Editing a minibinder against a Rieske domain protein

The target is a Rieske 2Fe-2S domain-containing protein from Chloroflexota: MAEQVVGKATDFKDGLVRTFDVGGESVAVVRHEGRFYAFAGRCSHSGYSFDWTRVRPGDMIVCSSHFSFFELATGKALDGPATEDLAVYEVRMEGEDVIVSTGKDGG

The starting design is a 73-residue minibinder: QEYISPAEFEELLAKLSKEFSEEDIKFLQEVFEKNGGSAKAFRKLIDKSSPSQKKVLRALFKAYIIKQIKADQ

Co-folded model of the target and the binder:
Amino acid sequence: MAEQVVGKATDFKDGLVRTFDVGGESVAVVRHEGRFYAFAGRCSHSGYSFDWTRVRPGDMIVCSSHFSFFELATGKALDGPATEDLAVYEVRMEGEDVIVSTGKDGG
Amino acid sequence: QEYISPAEFEELLAKLSKEFSEEDIKFLQEVFEKNGGSAKAFRKLIDKSSPSQKKVLRALFKAYIIKQIKADQ
């Protein structure tokens, strides 16, 4: 299981996505309306990084390359050229630390 | 920015009127009137709508969000 502290809760600007290397995978993390979400760090269609993007109205993650739309909470591909959902990952807090788990058994 | 303002809504309607019927435009106006400009409300309504209503709702919602993305550039 690849698990990593990606920062302190106060390091995250609300609605601003940042990406991290977790166990060799690019993982996007965002705080939005008081909750943390973690998902694949790149668009399933174009491979364009979500780093420094913003959560869009209606709780959407949108790739700016070809405007694929994904649901924040589920990663579901909703519109645009992407047909594969984004992987979503577990994210939790321990104290002030934000911790992401990819669910892989890394030993 | 979770809410589409009346001014933004009218701007988007003007663009959509070139592609969609008067009936579709009236539908959007009724939705805005009943639900306000809440993007979350528009998003949820897409899932519950008929195929033709989904088309115009998606077009409105996409146009709004794409406009925001370009403004952030």

The site combines nonpolar strand residues of the target (Met60, Val62, Phe67 and Phe69) with a loop running from Arg56 to Asp59. The binder's fourth helix lies across it, with Phe61, Tyr64, Ile65, Ile66 and Ile69 supplying most of the packing. Binder Lys40, Lys62 and Asp72 form salt bridges to target Glu33, Asp79 and Arg56, respectively.

All structures and binding outcomes here are computed, not measured. Each step applies its edits to the template, meaning the best design so far.

Following Q29K and K62R, how does the binder compare with the starting design? It is predicted to bind better, and both edits enter the template. On helix 4, Arg62 keeps the lysine's salt bridge to target Asp79 and its contact with Phe69, and adds a hydrogen bond to the backbone of target Phe67. Binder Ile65 also reaches target Pro57. Arginine's broad, charged tip can serve several partners at once, which plausibly explains the gain. Position 29, on helix 2, makes no lasting contact before or after, though its share cannot be separated out.

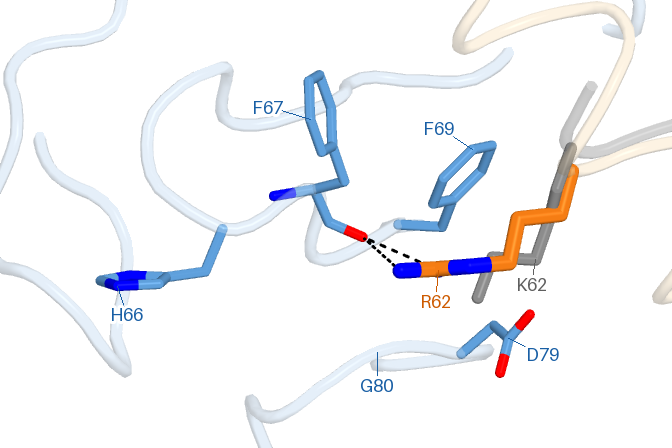
K62R is shown with the old side chain gray, the new one orange and target residues, including Phe67, Phe69 and Asp79, blue. The close-ups each come from a single predicted structure, whose polar contacts are dashed; only those that persist from model to model count as bonds in the text.

If we introduce K40H, F61Q and I65R, should we expect the binder to improve? No, expect a steep decline. In the template, Lys40 pairs with target Glu33, Phe61 covers target Pro57, Gly58 and Met60, and Ile65 rests against target Arg56, Pro57 and Phe69. The variant cannot be placed reliably on the target, so its contacts are unknown. Turning two nonpolar packing residues polar while removing a dependable positive charge is a likely cause, but no single edit can be blamed.

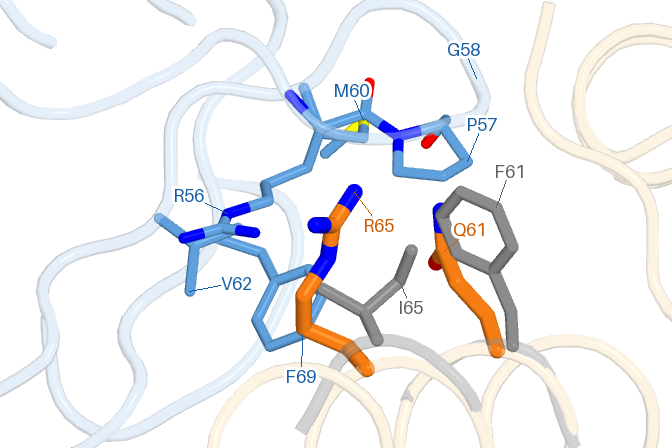
I65R and F61Q are overlaid on the template's pose near target Arg56, Pro57, Met60 and Phe69.

How is binding affected by R43S and R62Y? Negatively, the prediction says. Arg43, on helix 3, bridges to target Glu71 and leans on Leu78, whereas the short serine only grazes Gly58. Tyr62 lies against target Met60, Phe69 and Asp79 but makes neither the salt bridge nor the backbone hydrogen bond. Binder Tyr64 and Gln68 also lose touch with target Pro57. Aromatic packing seems a poor trade for two charge pairs.

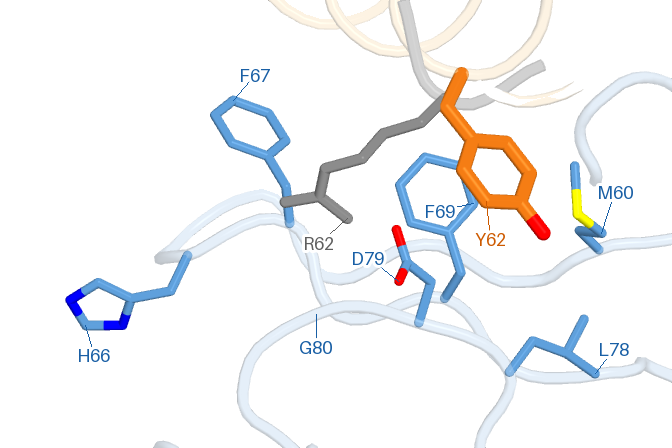
R62Y is shown among target Met60, Phe67, Phe69 and Asp79.

Would R58K hurt how this binder sticks to the target? No, it is predicted to help, and it joins the template. Arg58, on helix 4, only brushes target Leu78 and Asp79, while lysine donates a hydrogen bond to the Leu78 backbone. Binder Phe61 gains contact with target Leu78, and Ile65 with target Met60. The slimmer side chain may let the helix settle more snugly with no change in charge.

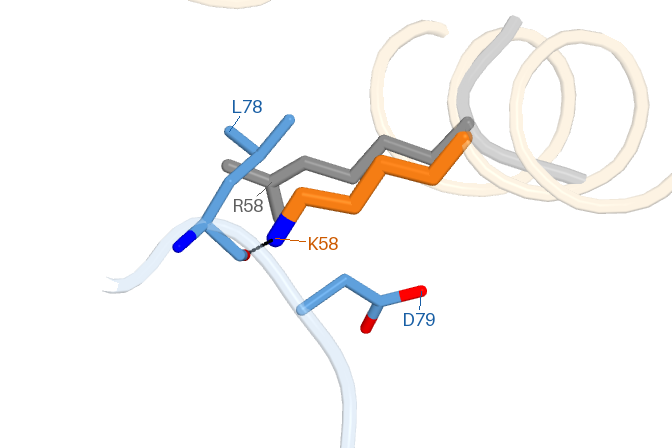
R58K is shown beside target Leu78 and Asp79.

Would ordering E2L with I66L give us a better binder than we have now? No, the computed result is far worse. Glu2, in the binder's opening loop, hydrogen-bonds to the backbone of target Gly58. Leucine's side chain cannot do so and rests on Pro57 instead. Leu66 meets target Phe67 and Phe69 as isoleucine does, but binder Phe61 loses target Leu78. The missing hydrogen bond, the altered branching at position 66 or both could be responsible.

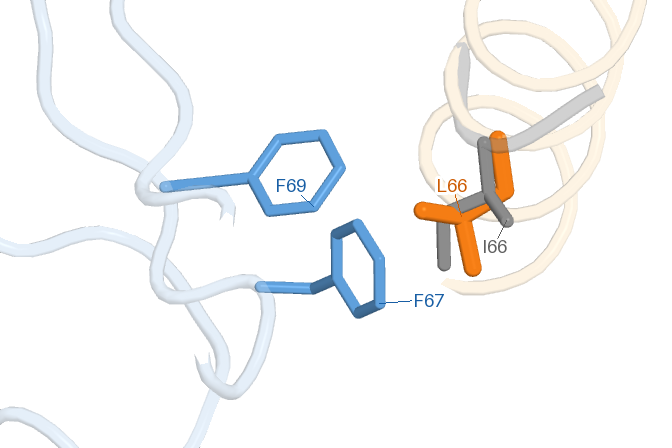
I66L is shown against target Phe67 and Phe69.

Do E23K, K34R and Q68T improve binding to the target? Yes, as modelled, and all three carry forward. Positions 23 and 34, on helix 2, stay out of steady contact. On helix 4, Gln68 packs against target Pro57, whereas Thr68 makes a backbone hydrogen bond with target Arg56. Binder Ile65 gives up target Met60. The new bond is the most visible explanation, although E23K also makes the binder more positive, which might suit the site's acidic residues.

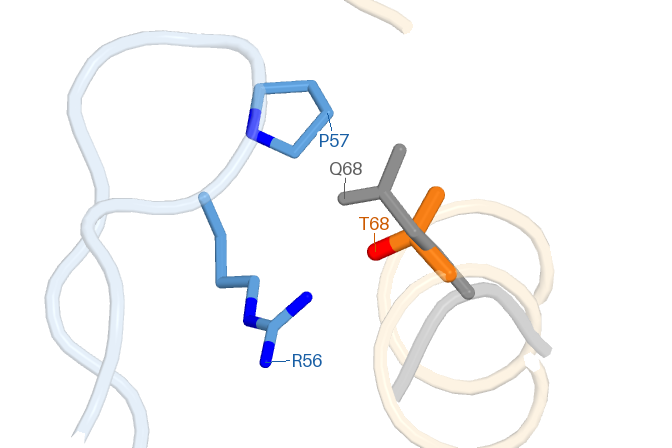
Q68T is shown next to target Arg56 and Pro57.

After E8M, E19V and K40R, how does the binder compare with the template? Its predicted binding is worse. Neither position 8 nor 19, both on helix 1, engages the target. On helix 3, Arg40 keeps the bridge to target Glu33 and adds one to Asp59, but leaves Gly58. Binder Glu2 trades its hydrogen bond to target Gly58 for contact with Pro57. An extra salt bridge does not guarantee a better design.

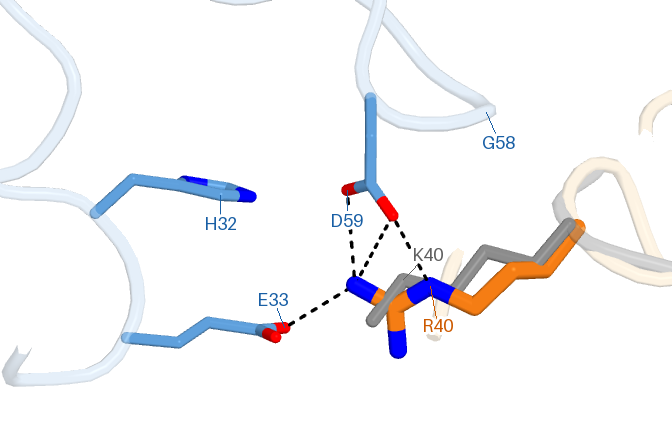
K40R is shown with target Glu33, Gly58 and Asp59.

If we combine K40R with E22K and V31A, should we expect an improvement? No, expect no meaningful change, so the template stays. The two helix 2 positions have no regular target partner in either form. Arg40 bridges to target Glu33 and Asp59, this time also packing against Gly58 and Asp59. The second bridge may be worth little because water competes for surface charges, or the other edits may offset it.

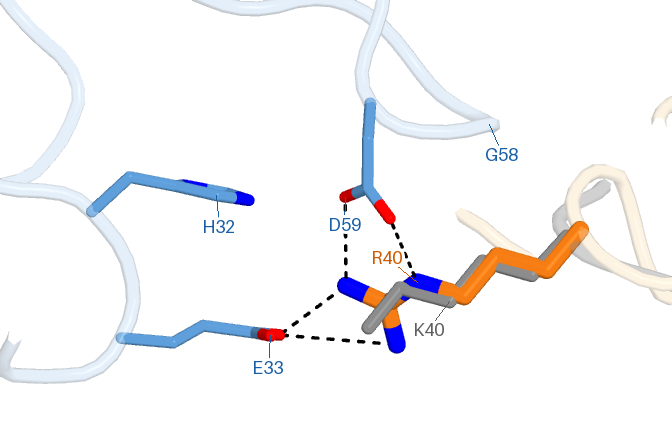
K40R is shown near target His32, Glu33, Gly58 and Asp59.

What does E19V alone do to binding? It weakens it sharply in the prediction. Neither residue holds a target contact. Elsewhere, binder Arg43 leaves target Leu78 and hydrogen-bonds to the Gly58 backbone, while binder Phe61 loses Gly58. These shifts do not clearly explain so large a drop. Valine favors helices less than glutamate does, so the edit may unsettle helix 1, and it may contribute to the earlier decline with E8M and K40R.

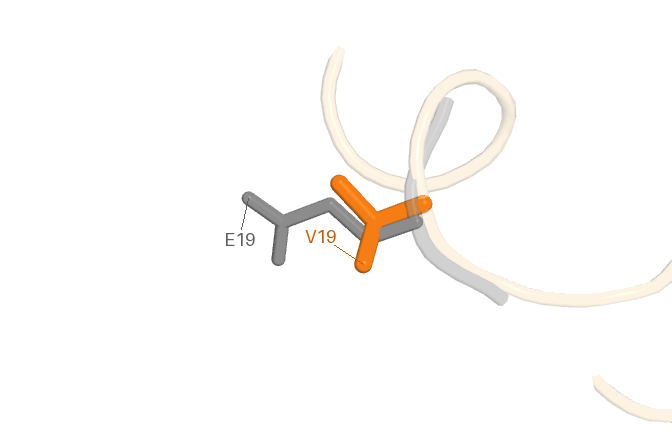
E19V is shown with no target residue close enough to draw.

Would A39L, R62L and T68D hurt the binder's hold on the target? Yes, they are predicted to hurt badly. Leu39, on helix 3, extends alanine's contact with target Pro57 to Gly58. Asp68 replaces the backbone hydrogen bond to target Arg56 with a salt bridge and touches Pro57. Leu62 still meets target Phe69 and Asp79 but lacks both of arginine's polar links. Among other shifts, binder Lys40 loses its bridge to target Glu33, and binder Glu2 sits near the similarly charged target Asp59. The lost polar links probably outweigh the additions.

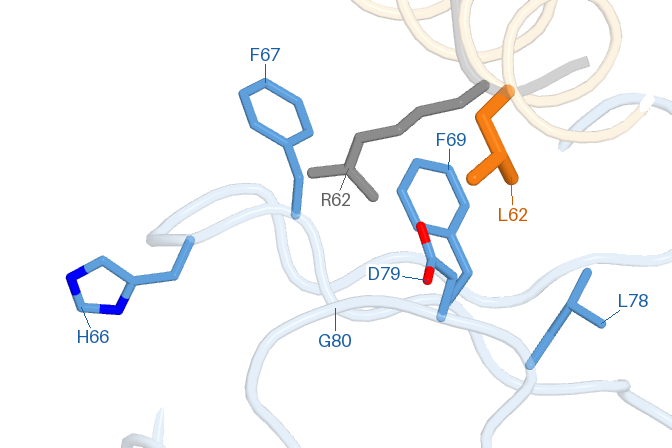
R62L is shown among target Phe67, Phe69, Leu78 and Asp79.

Would ordering K58Y, R62F and I65M get us a better binder? No, a far worse one is expected. In this template Lys58 only skims target Leu78, but Arg62 engages target Phe67, Phe69 and Asp79, and Ile65 sits against target Arg56, Pro57 and Phe69. No trustworthy bound arrangement emerges for the variant. Every step that removes the charge at position 62 fares poorly, which suggests that the charge matters, although other edits accompany it each time.

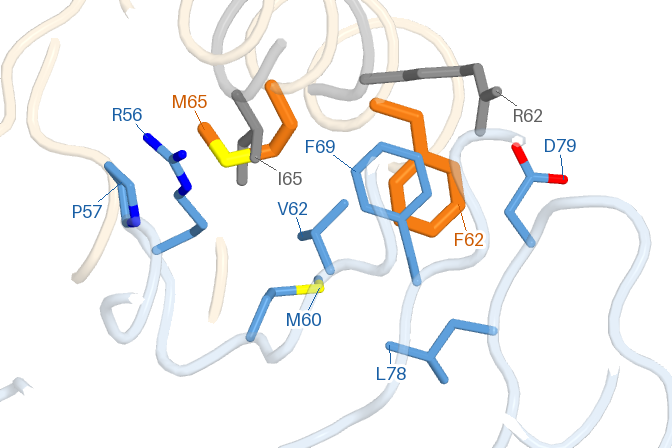
R62F and I65M are shown with target Arg56, Pro57, Phe69 and Asp79.

Does S38F improve binding? No, it makes modelled binding much worse. This loop position, just ahead of helix 3, has no stable target contact with either side chain, yet binder Glu2 loses its hydrogen bond to target Gly58. Serine often caps the start of a helix, which phenylalanine's side chain cannot do, so a local distortion of the binder is one possible cause.

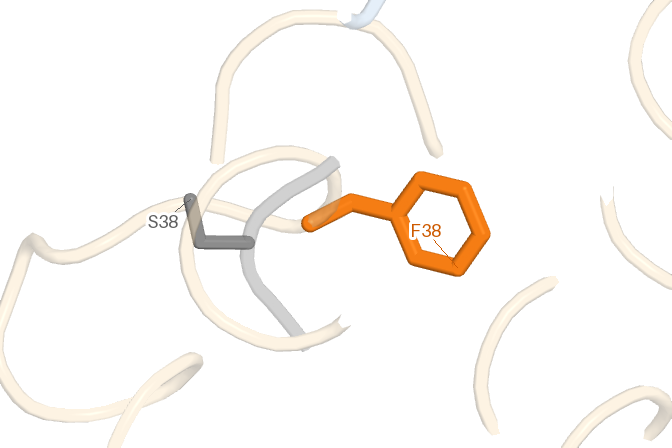
S38F is shown without target residues, as none lies near enough.

Following F32S, how does the binder compare with the template? It is computed to bind far worse. Position 32, on helix 2, makes no persistent target contact either way. Binder Arg43 moves from target Leu78 to Gly58, and binder Phe61 loses Gly58. Phenylalanine may help fill the binder's core, where a small polar serine would leave a gap and loosen the helices that face the target.

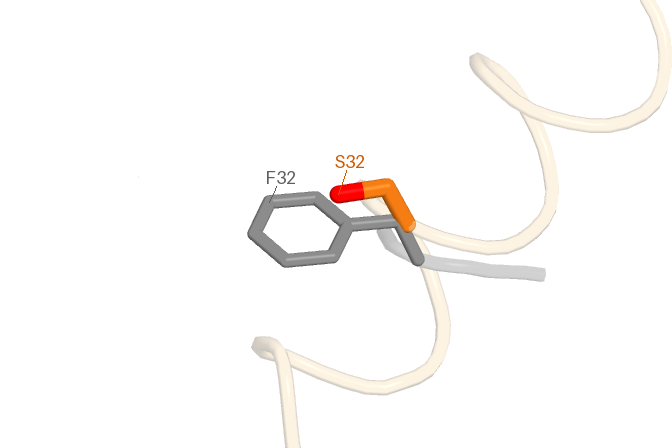
F32S is shown with no target residue in drawing range.

If we introduce K40H by itself, should we expect a gain? No, expect a decline. Lys40 pairs with target Glu33 and lies against Gly58, while histidine touches only Asp59. Binder Phe61 also loses target Gly58. Histidine is shorter and mostly uncharged at neutral pH, which probably explains why it misses the bridge that both lysine and arginine can make.

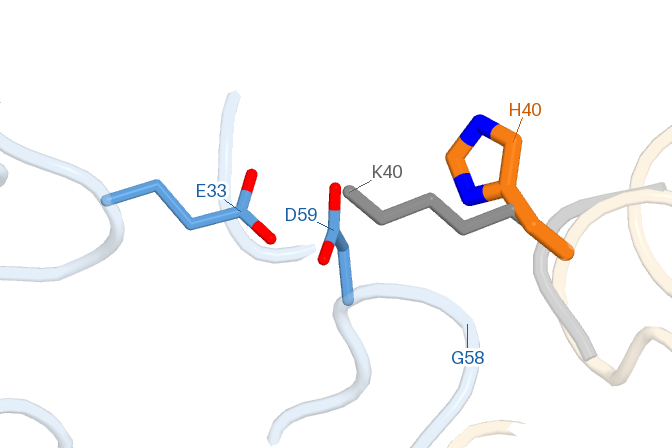
K40H is shown beside target Glu33, Gly58 and Asp59.

How is binding affected by K40R together with L45I? The predicted effect is negative. Arg40 again bridges to target Glu33 and Asp59, but both it and binder Phe61 lose target Gly58, which binder Arg43 now engages. Position 45, on helix 3, has no steady target partner in either form. Isoleucine's different branching may disturb that helix, though neither edit is tested alone.

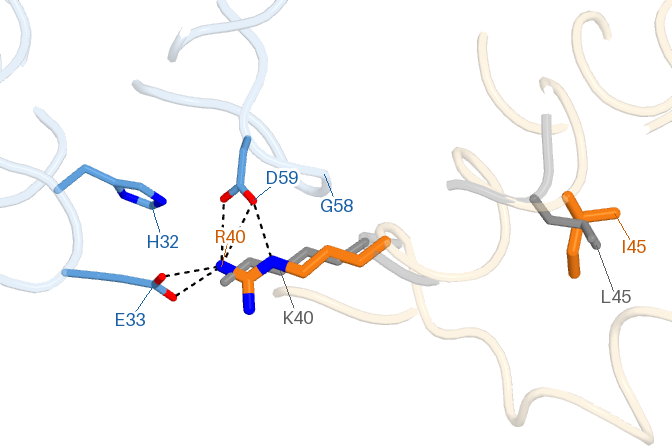
K40R and L45I are shown with target Glu33, Gly58 and Asp59.

Would I69V hurt how the binder sticks? Yes, it is predicted to hurt greatly. Valine keeps the same partners for this helix 4 position, target Arg56, Val62 and Phe67, but has one carbon fewer and probably fills the space less well. Binder Arg43 again takes up target Gly58 as Phe61 loses it. Keeping the same neighbors need not mean keeping the same fit.

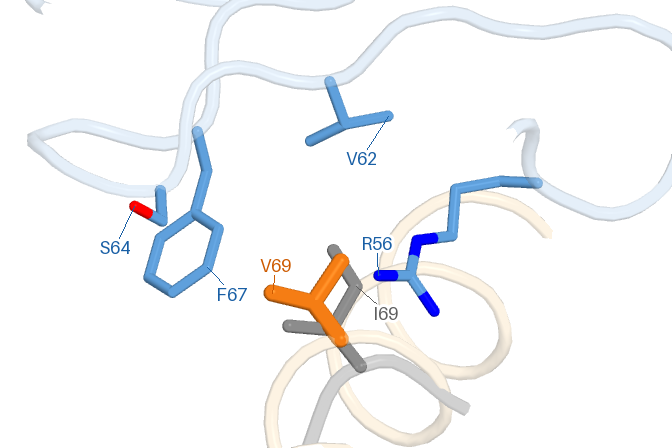
I69V is shown among target Arg56, Val62, Ser64 and Phe67.

The best design carries E23K, Q29K, K34R, R58K, K62R and Q68T. It is predicted to bind far better than the start, with a confidently modelled interface.

Its sequence is: QEYISPAEFEELLAKLSKEFSEKDIKFLKEVFERNGGSAKAFRKLIDKSSPSQKKVLKALFRAYIIKTIKADQ

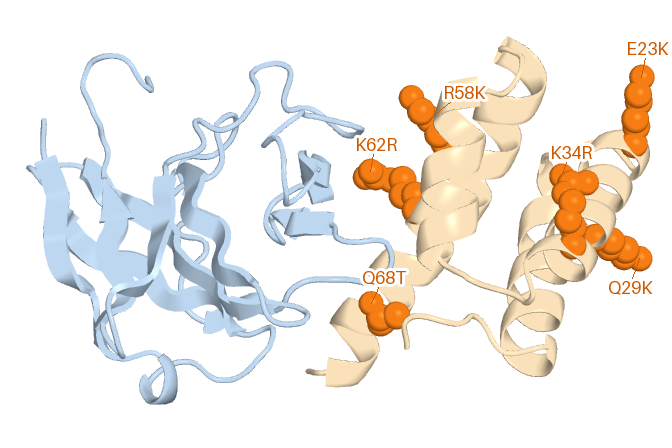
The final complex shows the target in pale blue, the binder in pale orange and side chains that differ from the start as orange spheres.

Against this target, the predictions favor a largely nonpolar face on helix 4. Aromatic Phe61 and Tyr64 and the isoleucines at 65, 66 and 69 together cover target Pro57, Met60, Val62, Phe67, Phe69 and Leu78. Around that face they favor complementary charges: Arg62 for target Asp79, Lys40 for Glu33, Arg43 for Glu71 and Asp72 for Arg56. Binder Glu2, Arg62 and Thr68 add hydrogen bonds involving backbone atoms, and lysine is preferred to arginine at 58. The evidence is most direct for Lys40, Lys58 and Ile69, each tested by a lone edit.

The predictions argue against shortening Ile69 or placing histidine at 40, and arginine at 40 shows no advantage. Less directly, they disfavor polar residues at 61 and 65 and uncharged ones at 2, 43 and 62. They also favor keeping binder Glu19, Phe32 and Ser38, which make no steady contact with the target but may hold the binding face in shape.